Researcher: The target is a glutaredoxin, possibly a single domain of it, and the binder is an antibody Fv.

Target sequence: MTDAVQQRIADIVNGNDVVLFMKGTPLFPQCGFSSRAIAILEHLGVAYDSVDVLQDQAIRQGIKAFSDWPTIPQLYVKGEFVGGSDIMMEMYEAGELQQLMADQGVAAAN

Starting design: VH: QVQLVQSGAEVKKPGSSVKVSCKASGGSFSNLNIHWVRQAPGQGLEWIGRISPEYGLTNYNQKFKGRATITADKSTSTAYMELSSLRSEDTAVYYCARRPLDAPGILIYWGQGTLVTVSS VL: QIQLTQSPSSLSASVGDRVTITCSASSSVLFVYWYQQKPGKAPKAWIYYTKTLNSGVPSRFSGSGSGTDYTLTISSLQPEDFATYYCQQNRSHQRTFGGGTKVEIK

Which site are we discussing?

Modeller: A surface of helices, strands and loops, mostly between Q61 and Q104, with a little of the N-terminus. Target residues have no prefix, while H: and L: mark the binder's heavy and light chains, each numbered sequentially. All the structures and outcomes here are computed predictions, with no experimental test behind them.

Researcher: Round one is H:P104D, in CDR-H3. The starting design, our incumbent, has no reliable pose, so the proline's partners are unknown. If this mutation were the only difference, would predicted binding remain the same?

Modeller: No, it would decrease. The aspartate variant cannot be placed reliably either, so I cannot say what its negative charge meets.

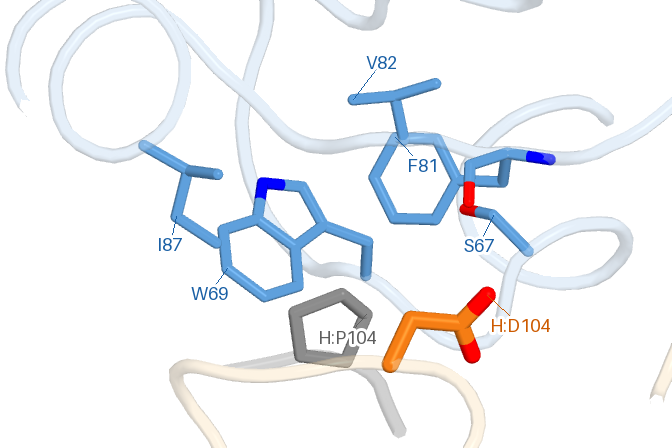
H:P104D with target W69, F81 and I87; the old side chain is gray, the new one orange and target residues blue. In every panel, a dashed line is a polar contact in that particular model; the text follows the consensus of the predictions, so the two can differ.

Researcher: Does L:L30I, which moves a side-chain branch closer to the CDR-L1 backbone, do anything to binding at all?

Modeller: Yes, it is predicted to weaken it. Both residues are hydrophobic, so shape may matter, although the pose remains uncertain.

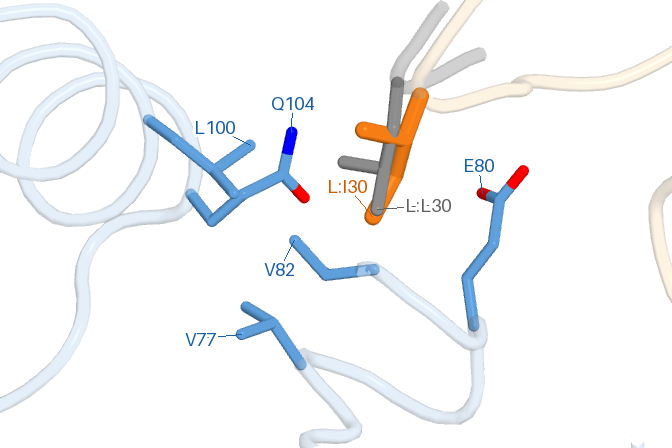
L:L30I with target V77, E80, L100 and Q104.

Researcher: H:Y55R exchanges an aromatic ring in CDR-H2 for a flexible, positively charged side chain. Would one anticipate it binding less well than the incumbent?

Modeller: Yes, weaker binding is anticipated. There are no dependable contacts to explain why.

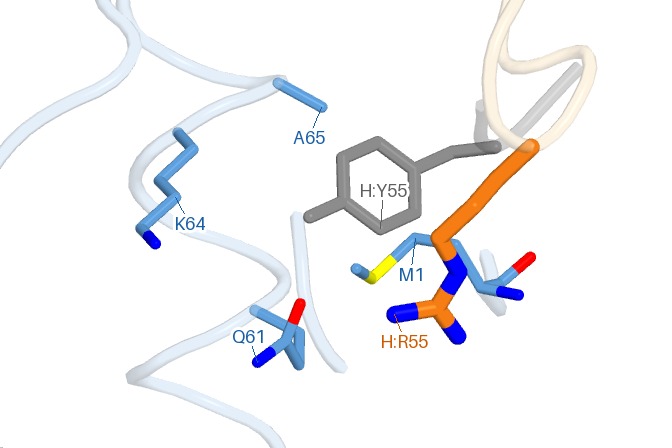
H:Y55R with target Q61, K64 and A65.

Researcher: Were the binder to carry H:N33R, replacing a small neutral amide in CDR-H1, how would it fare?

Modeller: Likely worse than the incumbent. Arginine adds both length and charge, and without a settled pose I cannot separate them.

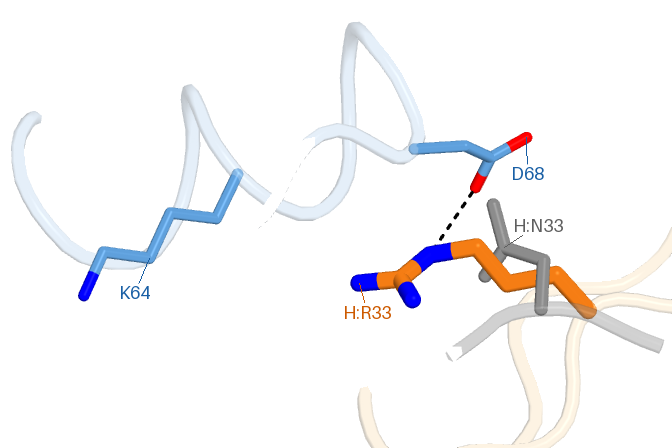
H:N33R with target K64 and D68.

Researcher: Identify the impact of L:F31L, in CDR-L1, on binding strength.

Modeller: Predicted strength decreases. Leucine keeps the hydrophobic character but gives up the broad, flat ring. That may be the cost, though the placement is unresolved.

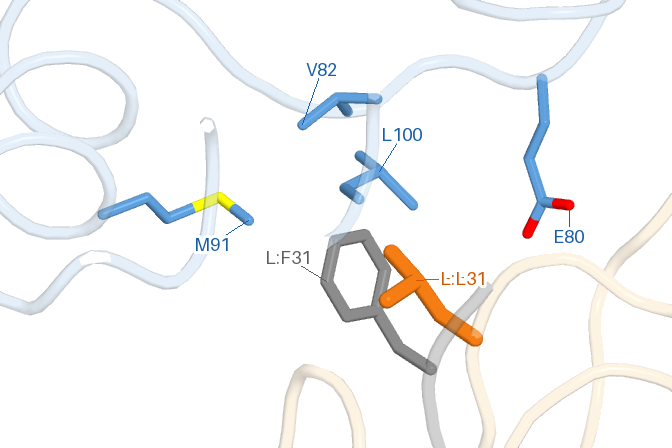
L:F31L with target V82, M91 and L100.

Researcher: If H:P104I were the only difference from the incumbent, would binding stay the same?

Modeller: No, it is expected to fall, again without a trustworthy pose. A hydrophobic replacement loses as the charged one does, hinting that proline's constraint on the backbone matters.

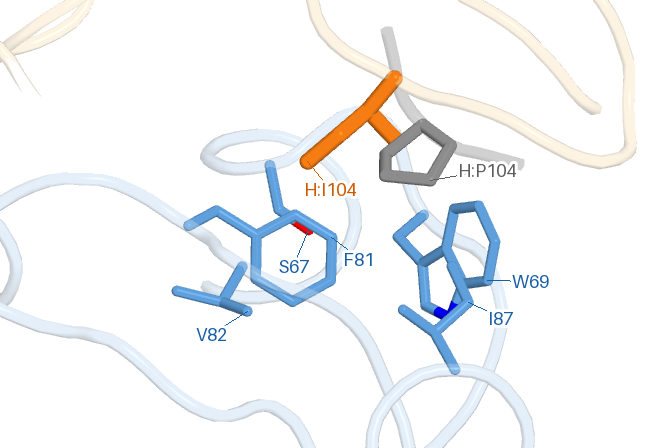
H:P104I with target W69, F81 and I87.

Researcher: L:F31Y keeps the ring and adds a hydroxyl. Does that affect binding at all?

Modeller: Yes, it weakens modelled binding. Together with the leucine result, this suggests a preference for a plain aromatic ring, though no firm geometry supports that here.

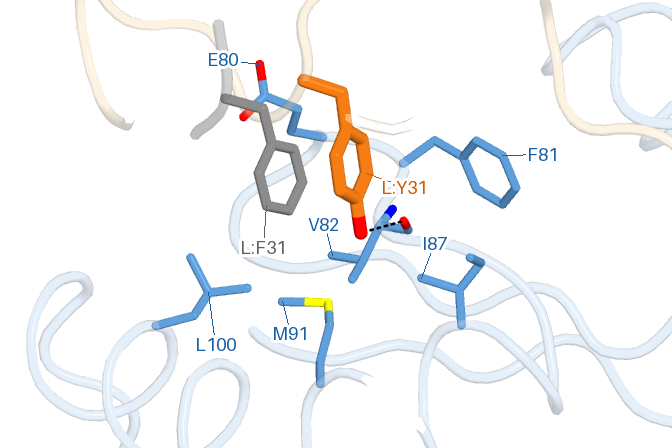
L:F31Y with target V82, I87, M91 and L100.

Researcher: L:Y49F removes a hydroxyl in CDR-L2. Would one expect poorer binding than the incumbent's?

Modeller: Yes, poorer binding is expected. The hydroxyl could be making a hydrogen bond, but these poses are too uncertain to identify a partner.

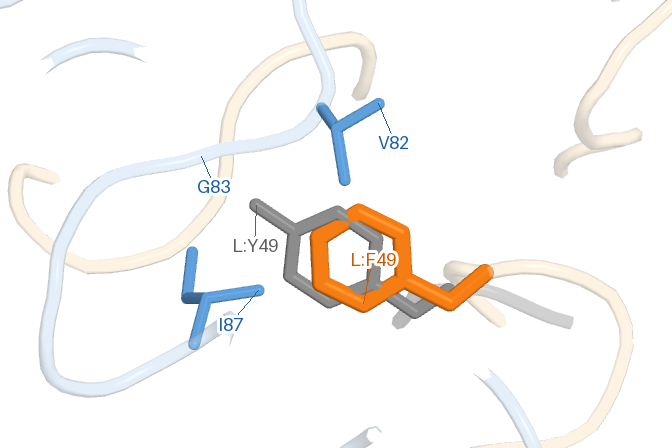
L:Y49F with target V82, G83 and I87.

Researcher: How would the binder fare with H:R99Q, in CDR-H3?

Modeller: Likely worse. Glutamine is shorter and uncharged, but with the pose still unsettled, neither difference can be singled out. The starting design remains the incumbent.

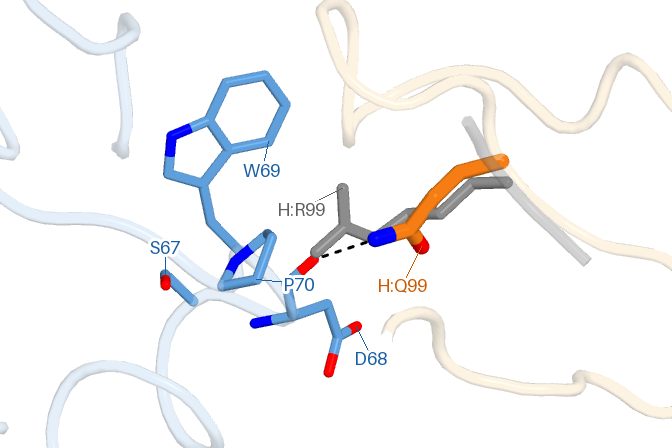
H:R99Q with target D68, W69 and P70.

Researcher: Round ten is H:L57Y, in CDR-H2, where the leucine's contacts are unknown. What is the impact on binding strength?

Modeller: Predicted strength increases, and this variant becomes the incumbent. It has a pose that can be interpreted, with H:Y57 resting against Q6 on a target helix. The larger ring plausibly offers the glutamine a surface that leucine cannot.

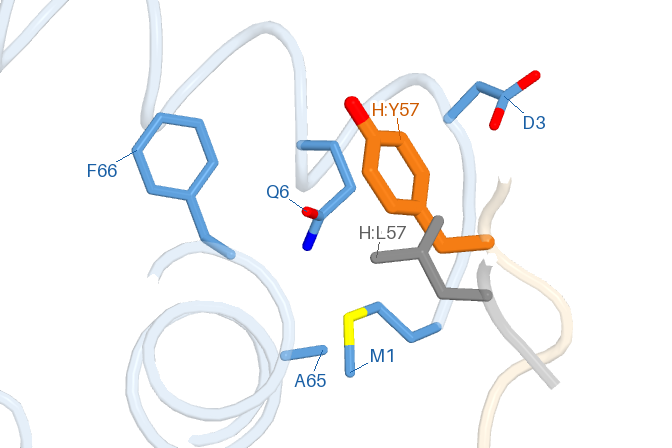
H:L57Y with target Q6, A65 and F66.

Researcher: In this incumbent, L:R91 of CDR-L3 lies against K78 and E80, forms a salt bridge with E80, and hydrogen-bonds to Q104 and the K78 backbone. If L:R91K were the only change, would binding remain the same?

Modeller: No, it is predicted to increase greatly, and the mutation is carried forward. Lysine retains only the packing against E80, and H:Y55 also loses a hydrogen bond to Q61. The contacts do not explain the gain. Perhaps the smaller charged group is easier to accommodate beside this strand.

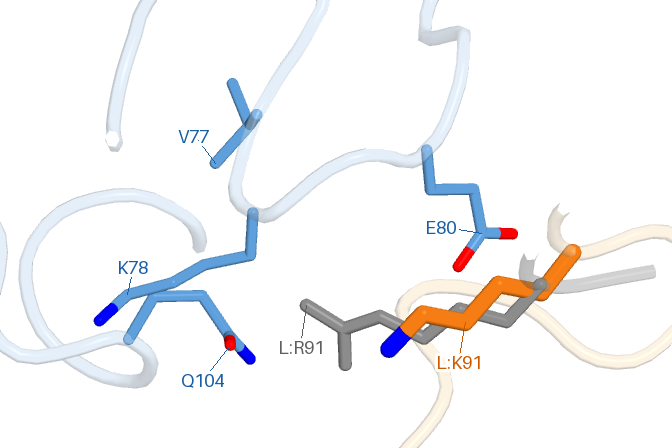
L:R91K with target K78, E80 and Q104.

Researcher: H:P104 now sits against W69 and F81. Does H:P104V do anything to binding?

Modeller: Yes, it weakens predicted binding, so proline stays. Valine touches the same aromatic residues, while L:F31 gains contact with L100 and L:K91 gains a hydrogen bond to the K78 backbone. Those additions do not account for a loss, which may instead come from giving up proline's rigid ring.

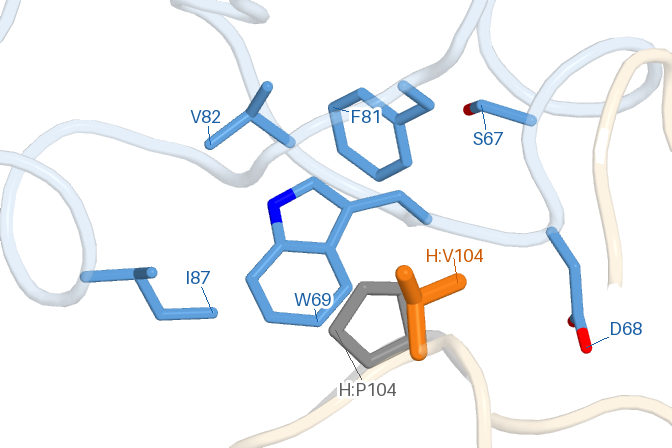
H:P104V with target W69, F81 and I87.

Researcher: Its neighbour H:A103 only grazes W69 and I87. Would one anticipate H:A103L binding less well than the incumbent?

Modeller: No, one would anticipate better binding, and it becomes the incumbent. Leucine itself just brushes W69. Elsewhere, L:F31 picks up L100 and L:K91 hydrogen-bonds to the K78 backbone. Both contacts also appear in the losing valine variant, so they cannot be the whole explanation. An indirect effect on how CDR-H3 sits is possible.

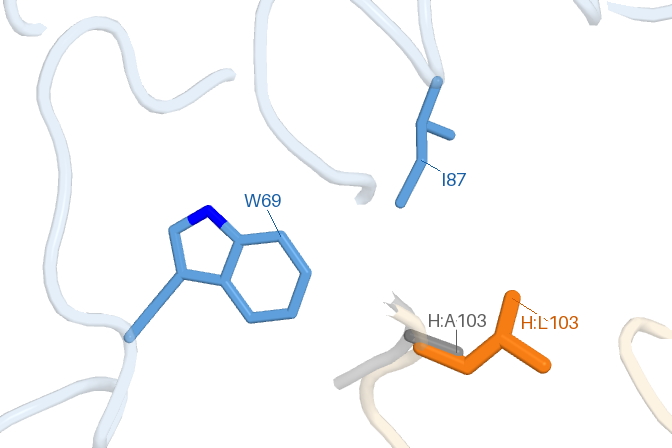
H:A103L with target W69 and I87.

Researcher: H:R99 forms a salt bridge with D68, hydrogen-bonds to its backbone and leans on W69. Were the binder to carry H:R99H, how would it fare?

Modeller: Likely far worse than the incumbent, and the pose becomes unreliable. Histidine is shorter and mostly neutral, so it probably cannot pair with the aspartate while also reaching the backbone and the tryptophan in that loop.

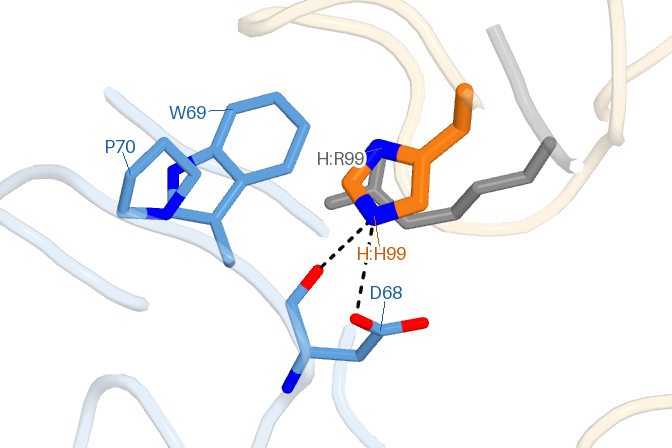
H:R99H with target D68, W69 and P70.

Researcher: H:N33 also touches D68 and hydrogen-bonds to it. Identify the impact of H:N33R on the present incumbent.

Modeller: Computed binding strength drops sharply, and no dependable pose remains. A positive charge near an aspartate sounds attractive, but H:R99 already pairs with D68. Another long arginine probably crowds a space that suits a short amide.

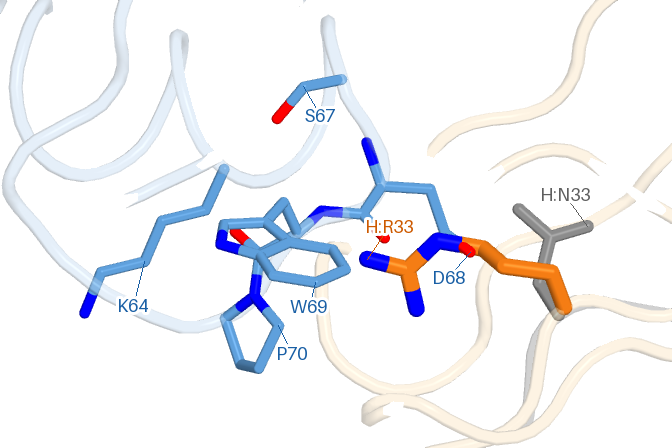
H:N33R laid onto the earlier design's pose, with target K64, D68 and W69.

Researcher: H:R99G removes the side chain that engages D68 and W69 altogether. With that as the only difference, would binding hold steady?

Modeller: No, it is predicted to fall steeply. Glycine makes no persistent target contact, and the interface rearranges. New hydrogen bonds join H:N33 to the A65 backbone, H:H35 to D68 and H:R50 to Q6. Meanwhile H:R50 loses its bond to the F66 backbone, H:Y57 its packing against Q6, and L:F31 its contact with M91. Since glutamine and histidine also lose, this position appears to need arginine's combination of reach and charge.

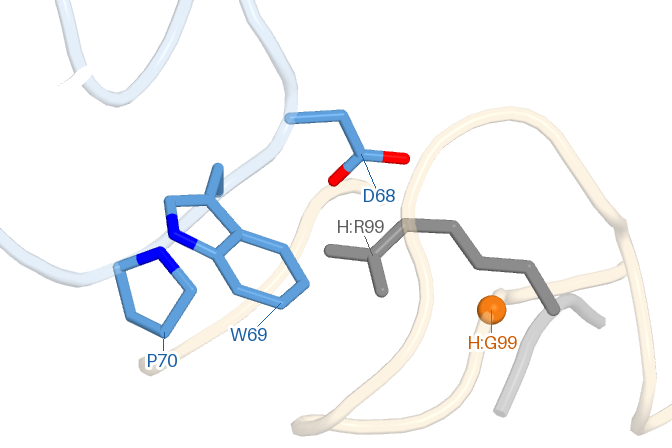
H:R99G with target D68, W69 and P70.

Researcher: H:Y57 currently rests against Q6 and A65 and hydrogen-bonds to Q6. Does reverting it with H:Y57L make any difference?

Modeller: Yes, modelled binding weakens, so tyrosine stays. Leucine contacts T2 instead, H:R50 loses its hydrogen bond to the F66 backbone, and L:H93 no longer packs against S67. This agrees with round ten and suggests that a ring with a polar tip suits this partly polar patch.

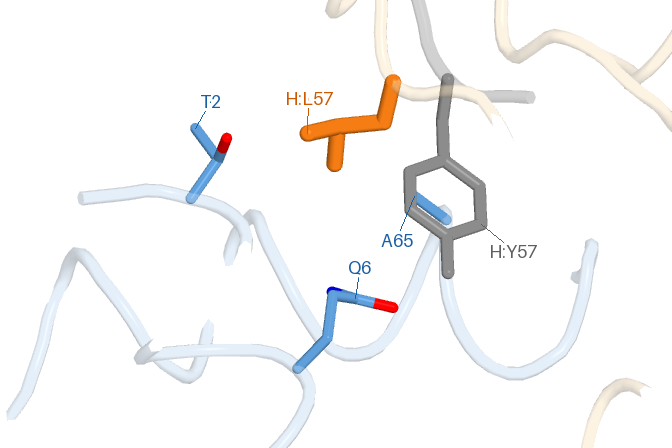
H:Y57L with target T2, Q6 and A65.

Researcher: In the incumbent, H:P104 nestles against W69, F81 and I87. Would one expect H:P104F to bind less well?

Modeller: Yes, much weaker binding is expected. Phenylalanine keeps W69 and F81 but loses I87. L:F31 also loses L100, and L:Y49 its hydrogen bond to the V82 backbone. Like every replacement tried here, it removes proline's constraint, and its bulk may additionally displace the light chain's contacts.

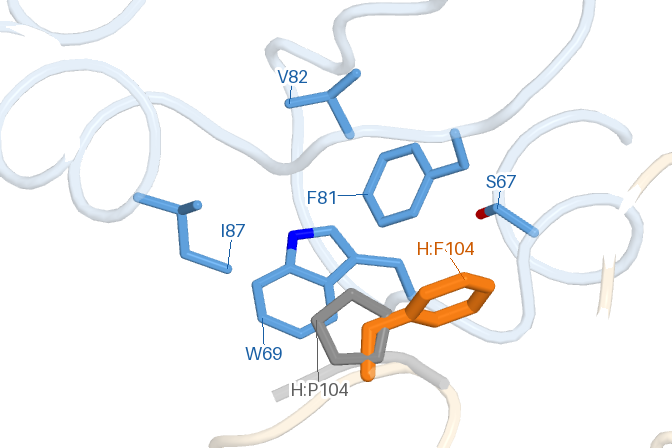
H:P104F with target W69, F81, V82 and I87.

Researcher: Which design ranks best overall?

Modeller: The one carrying H:L57Y, H:A103L and L:R91K. It ranks far above the start and has a confidently predicted interface.

Its sequence is: VH: QVQLVQSGAEVKKPGSSVKVSCKASGGSFSNLNIHWVRQAPGQGLEWIGRISPEYGYTNYNQKFKGRATITADKSTSTAYMELSSLRSEDTAVYYCARRPLDLPGILIYWGQGTLVTVSS VL: QIQLTQSPSSLSASVGDRVTITCSASSSVLFVYWYQQKPGKAPKAWIYYTKTLNSGVPSRFSGSGSGTDYTLTISSLQPEDFATYYCQQNKSHQRTFGGGTKVEIK

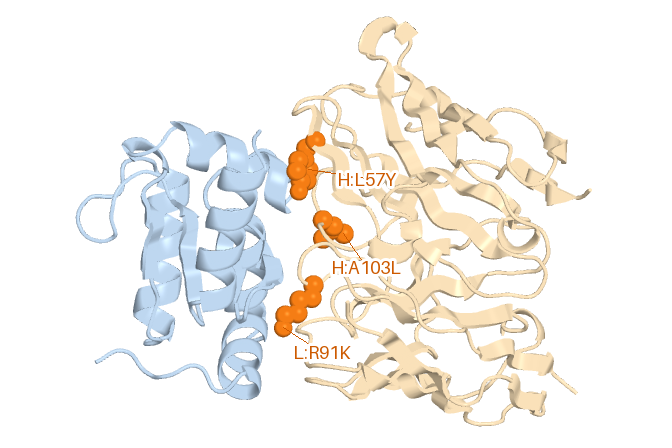
The whole final complex, with the target pale blue, the binder pale orange and side chains that differ from the start as orange spheres.

Researcher: What does this target want from a binder?

Modeller: The predictions favor a polar network around D68. That means arginine at H:99 for charge and reach, and a compact asparagine at H:33. H:R50 adds a salt bridge and H:S52 a hydrogen bond, though neither is varied here. Nearby, tyrosine is preferred at H:55, against K64 and A65, and at H:57, where it both packs and hydrogen-bonds with Q6.

On the hydrophobic surface, they favor proline at H:104 against W69, F81 and I87, with leucine beside it at H:103 despite little direct contact. Lysine is preferred to arginine at L:91, by E80 and the K78 backbone. Leucine at L:30 meets V77 and L100, phenylalanine at L:31 covers V82, M91 and L100, and tyrosine at L:49 hydrogen-bonds to the V82 backbone. Those three preferences, like that at H:55, are less certain because they come from comparisons without reliable poses.

The predictions argue against shortening H:R99, putting arginine at H:33, or replacing H:P104, especially with a large ring. They also caution against choosing a mutation merely for adding contacts, since a variant can gain them and still rank lower.